How does a binder grip a surface where oily and charged side chains lie side by side? This site on dihydrodipicolinate reductase from Pseudooceanicola marinus mixes leucines, a methionine and tryptophans with arginines, a lysine and acids, so a partner must cover the first kind without stranding the second. The binder is a nanobody. Every structure and outcome here comes from a model's prediction, and nothing has been measured in the laboratory.

Target: MSLSHHTVPHGLCALACLAFLSPPAEASDTHTISNRNDFVALVAGAQLSALGVTMRIDGDGRIRGEMLGTGLSGRWHWRDDLFCRQLSWGDRRSKEECQTVTLISQTLRFTSDAGEGQSKDFWLRR

Starting nanobody: QVQLQESGGGLVQAGGSLRLSCAASGTTSSIYAMGWYRQAPGKERELVAGITNGGSANYADSVKSRFTISRDNAKNTVYLQMNSLKPEDTAVYYCAADFYDDIDYNYWGQGTQVTVSS

Residues are numbered sequentially along each chain, not by an antibody scheme. Each round edits the working design, at first the starting nanobody, and is compared with it. Edits carry forward only where stated.

What happens when Y100K puts a lysine in CDR3? Predicted affinity is much lower. The tyrosine lies against the target's M67, W89 and R92, and its backbone hydrogen-bonds to W89. Lysine only grazes this patch, and hydrogen bonds from the binder's N58 and N106 also disappear. A thin, positive chain is probably a poor substitute for a ring so near an arginine.

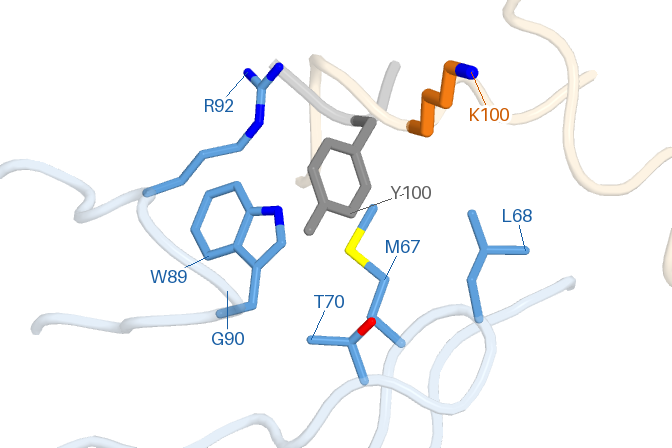
Y100K near target M67, W89 and R92, with the old side chain gray, the new one orange and target residues blue. Each close-up shows one of several predicted models, with close polar atoms joined by dashes; some don't hold up in repeat predictions, and the text doesn't count them.

How do D104R and N106Q, both in CDR3, fare together? The pair is inferior by the score. Position 104 trades a salt bridge with target R85 for one with E97, whose charge previously matched its own. Q106 loses the asparagine's backbone hydrogen bond to target Q118 and its packing on K120. Either edit could be responsible.

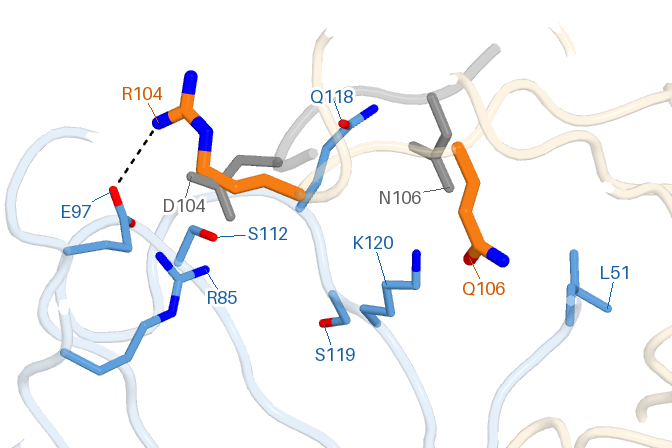
D104R and N106Q with target R85, E97, Q118 and K120.

What does Y32A do in CDR1? It is predicted to impair binding. The tyrosine covers the target's G52, V53, M67 and L68, whereas alanine reaches only L68. The lost packing may outweigh a new hydrogen bond from the binder's D98 to the G52 backbone.

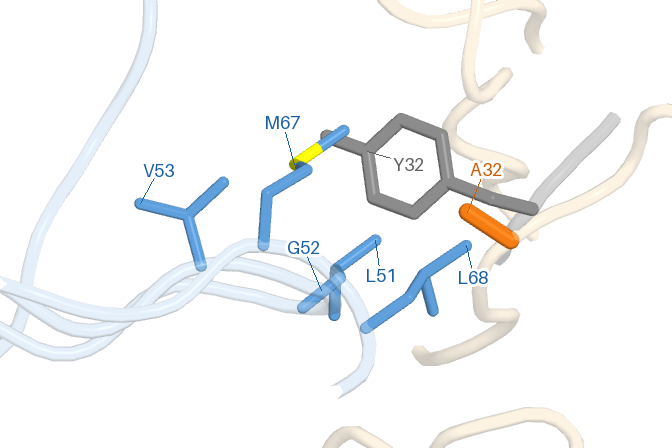
Y32A beside target G52, V53, M67 and L68.

What if Y100A trims the CDR3 tyrosine to a methyl group? The predicted effect is negative. The backbone hydrogen bond to target W89 survives, but packing on M67, W89 and R92 does not. This suggests that the side chain matters in its own right.

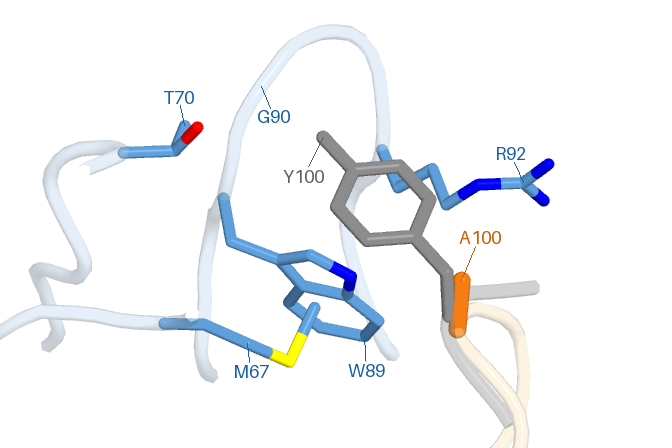
Y100A with target M67, W89 and R92.

How does T52V in CDR2 combine with Y100F? Predicted affinity is lower. Valine rests on target L68 just as threonine does. Phenylalanine keeps M67 and R92 but loses both the packing and the backbone hydrogen bond with W89. The missing hydroxyl may alter how the ring sits, though the paired edit leaves that uncertain.

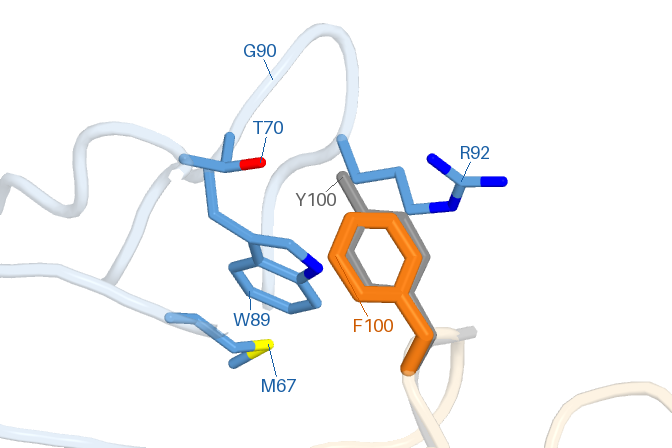
Y100F with target M67, W89 and R92.

What follows from Y32D in CDR1 with N58G in CDR2? Together they are predicted to be harmless, and the working design stays as it is. D32 retains only target L68, while G58 gives up a hydrogen bond to R125 and most contact with W123. The contacts do not explain why these losses cost so little.

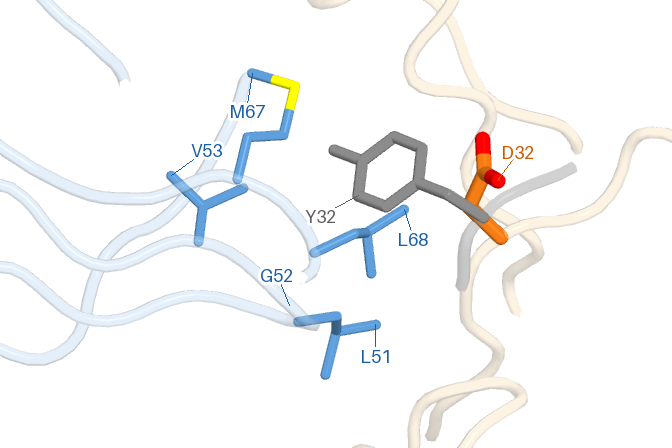
Y32D beside target G52, V53, M67 and L68.

What does a lysine bring to CDR3 in Y105K? The edit is superior by the score and enters the working design. Both side chains merely brush the target's Q118 and K120. The binder's N106 gains a hydrogen bond to the target's S119 backbone, while its D101 loses a salt bridge with R92. Any benefit is probably indirect, perhaps through the way the loop settles.

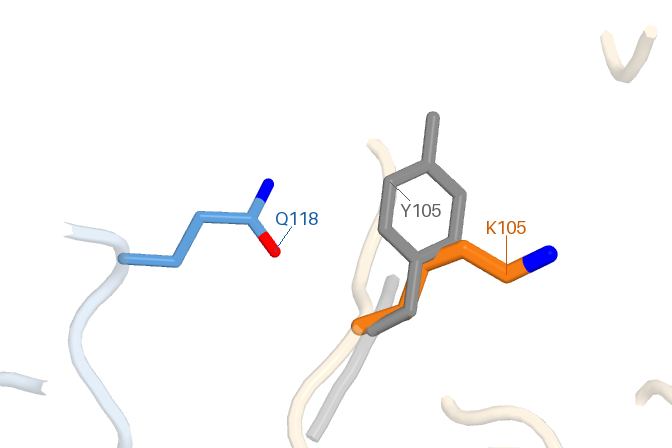
Y105K near target Q118.

What comes of N53F in CDR2 together with D104N? The predicted effect is strongly negative. The binder's N53 scarcely reaches target L68, and F53 finds no lasting partner. N104 hydrogen-bonds to target R85 where aspartate makes a salt bridge. Both an exposed ring and a weakened charge pair are plausible costs.

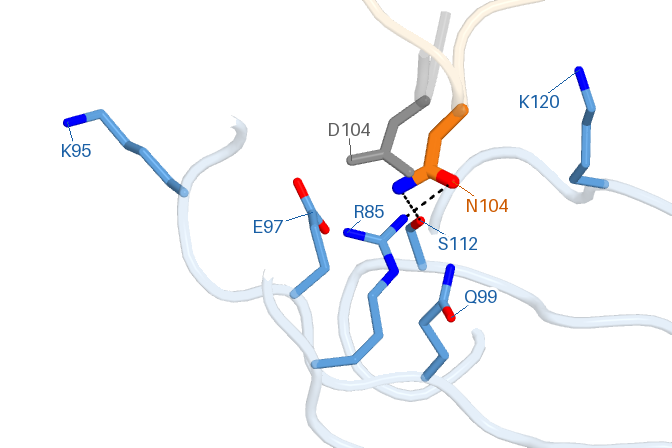
D104N with target R85, E97 and K120.

How does Y32A behave alongside N106V? Predicted affinity is about the same, and neither edit is kept. A32 again reaches only target L68. V106 preserves the backbone hydrogen bond to Q118 but loses S119 and K120. Since Y32A alone was harmful in the starting nanobody, its cost seems to depend on its surroundings.

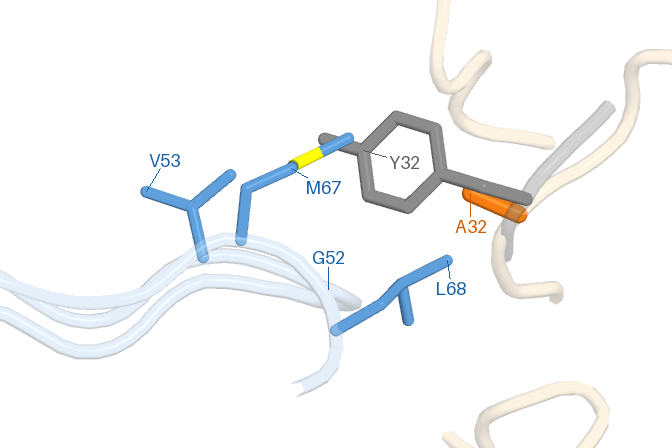
Y32A with target G52, V53, M67 and L68.

What is the effect of G50D in CDR2 with D101G in CDR3? The pair is predicted to be harmful. D50 adds packing and hydrogen bonds with the target's L51 and W123, while position 101 stays marginal. However, the binder's L47 loses L51 and its D61 loses a salt bridge with R125. Burying an acid among oily groups may cost more than the new bonds repay, and glycine may loosen CDR3.

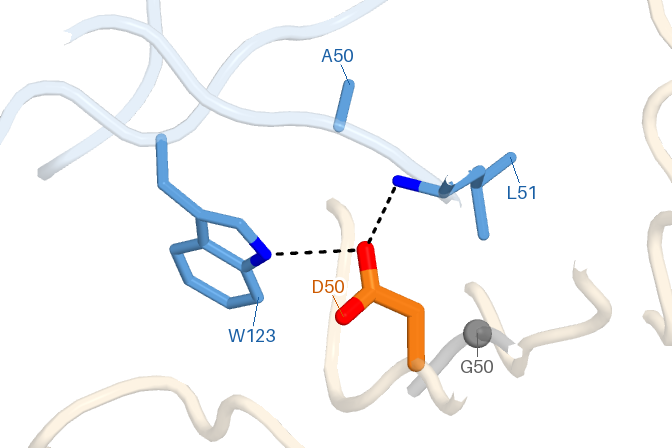
G50D beside target A50, L51 and W123.

What happens when N106R lengthens this CDR3 side chain? It is predicted to improve binding and joins the working design. Arginine still lies against target K120, although the asparagine's hydrogen bonds to Q118 and S119 go. New ones link the binder's W108 to Q118 and its Y32 to the L51 backbone. These neighbouring adjustments may explain a gain that charge alone would not suggest.

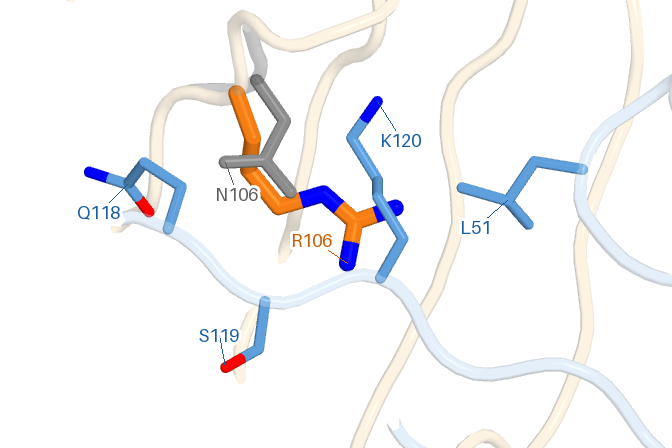
N106R with target L51, Q118, S119 and K120.

Does F99S in CDR3 make a difference? Predicted affinity is lower. Neither residue holds steady contact with the target, yet the binder's D98 loses its salt bridge with K120, and its Y32 and N58 lose hydrogen bonds. D101 regains its pairing with target R92, apparently not enough to compensate. The phenylalanine may brace the loop from within.

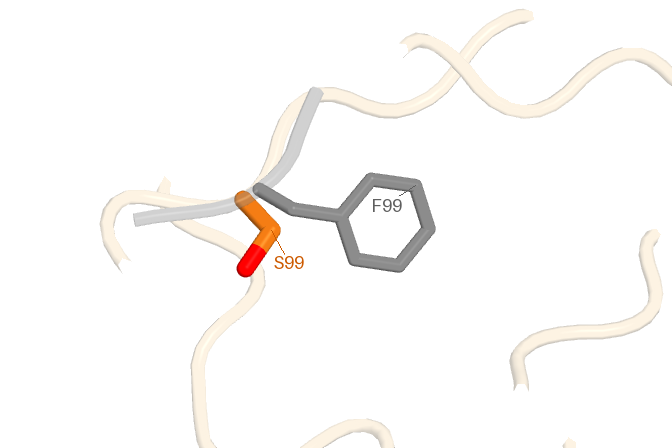
F99S, with no target residue close enough to be drawn.

What does removing a methyl group from CDR1 with A33G do? The predicted effect is neutral, and the edit is set aside. Glycine largely lets go of target L51, but the binder's T52 comes to rest on it, perhaps making up the difference.

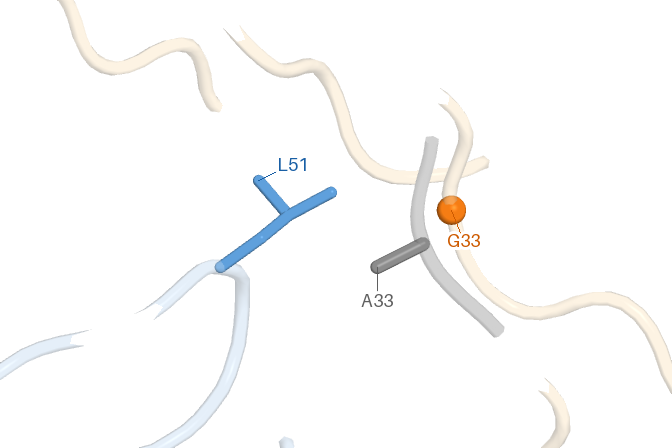
A33G next to target L51.

How do D98Y and Y100E work together in CDR3? They are far inferior by the score. Y98 lies on target L51 and abandons the aspartate's salt bridge with K120, though the binder's D104 picks one up. E100 keeps the backbone hydrogen bond to W89 but none of the ring's packing. Two likely anchors change at once, so their shares cannot be separated.

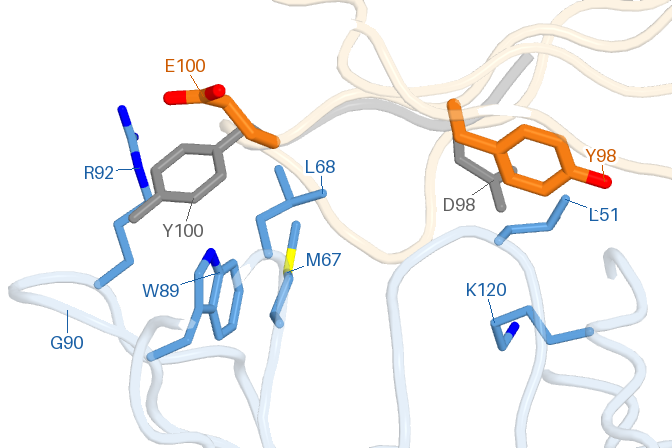
D98Y and Y100E with target L51, M67, W89, R92 and K120.

What about a leucine in CDR3, through R106L? It is predicted to impair binding. Leucine only skims target K120, and the hydrogen bonds from the binder's Y32 and W108 that arrived with arginine vanish. This supports the idea that arginine helps to position its neighbours.

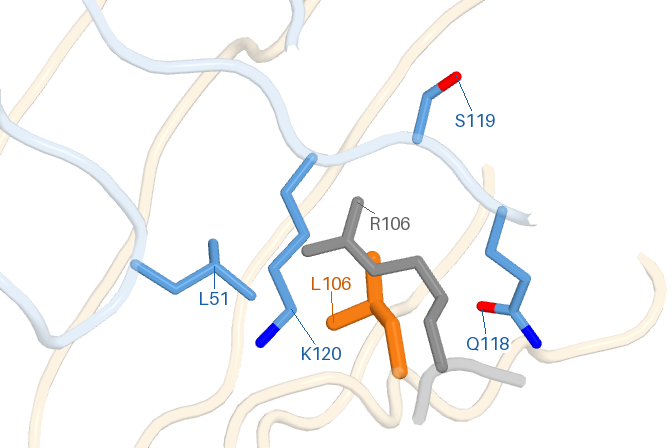
R106L with target L51, Q118, S119 and K120.

What results from pairing Y32A with N58S? Predicted affinity is higher, and both edits pass into the working design. A32 keeps only target L68, and S58 stays on W123 without the asparagine's hydrogen bond to R125. The contacts show only losses and do not explain the gain. A small residue at 58 may suit this spot, but neither edit is tested alone in this background.

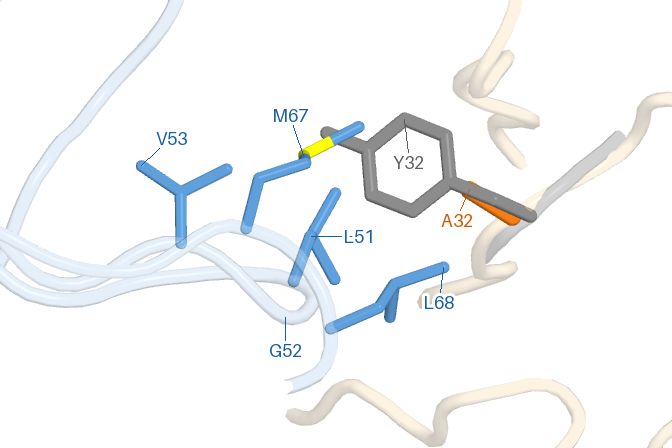
Y32A near target L51, G52, V53, M67 and L68.

How does CDR2 respond to S58F? The edit is predicted to be very harmful. Serine lies against target W123, whereas phenylalanine settles on L51. The binder's A60 also loses W123, D98 loses packing on K120, and R106 loses a backbone hydrogen bond to Q118. The bulky ring probably nudges the whole nanobody out of position.

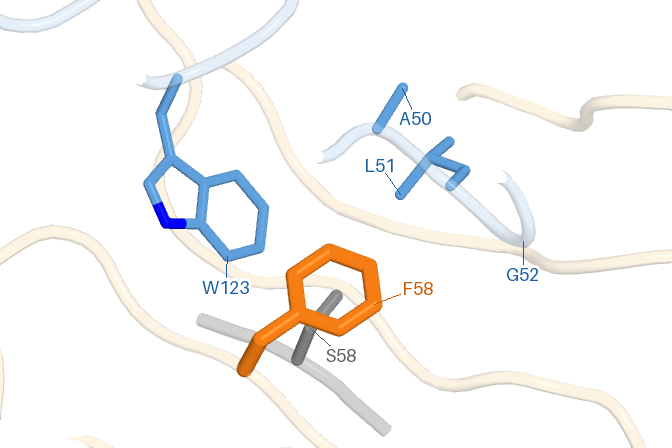
S58F with target L51 and W123.

What does the extra methylene of D104E change in CDR3? The two designs are about level by the score, so aspartate stays. Glutamate keeps the salt bridge with target R85, remains near the like-charged E97 and adds a hydrogen bond to S112. Charge seems to matter more than length here.

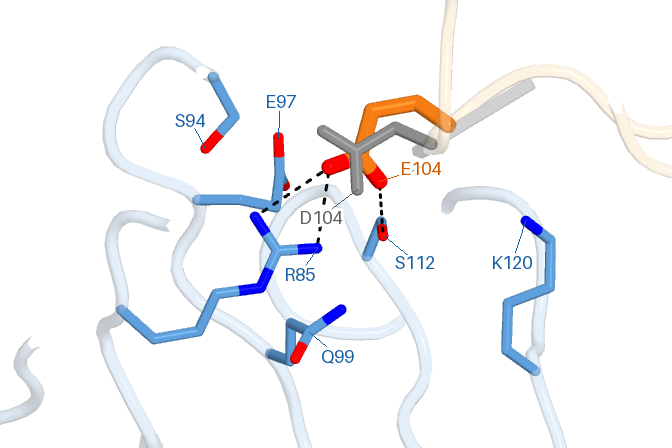
D104E with target R85, E97 and S112.

The best design overall carries Y32A, N58S, Y105K and N106R. It is far superior to the start by the score, and its interface is predicted with confidence.

Final nanobody: QVQLQESGGGLVQAGGSLRLSCAASGTTSSIAAMGWYRQAPGKERELVAGITNGGSASYADSVKSRFTISRDNAKNTVYLQMNSLKPEDTAVYYCAADFYDDIDKRYWGQGTQVTVSS

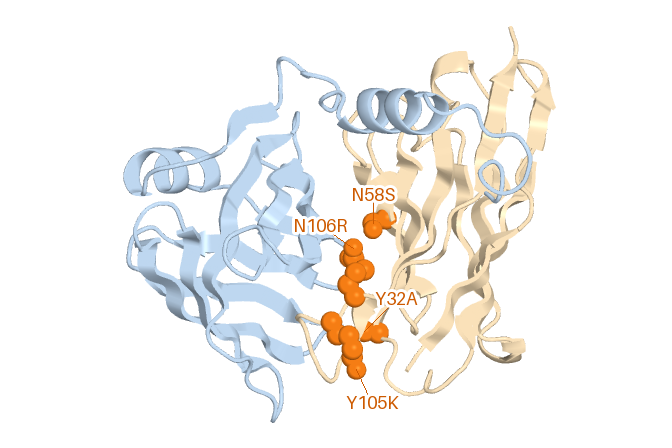
The final complex, with the target pale blue, the binder pale orange and side chains that differ from the start as orange spheres.

What, then, does this target want from a binder? The predictions favor a CDR3 with tyrosine at 100 across the target's M67, W89 and R92, and isoleucine at 103 against L87 and W89. They favor acids at 98 and 104, facing target K120 and R85, though the edits removing those charges all came in pairs. Arginine is preferred at 106, and lysine at 105 and phenylalanine at 99 appear to help indirectly.

Outside CDR3, the predictions favor serine at 58 against target W123, combined with alanine at 32 against L68. The framework contributes untested contacts, with L47 and A60 on target W123, Y37 on D121, and E44 and R45 on R109. The predictions argue against replacing the tyrosine at 100, adding a bulky ring at 58 or putting leucine at 106, and less certainly against an acid at 50.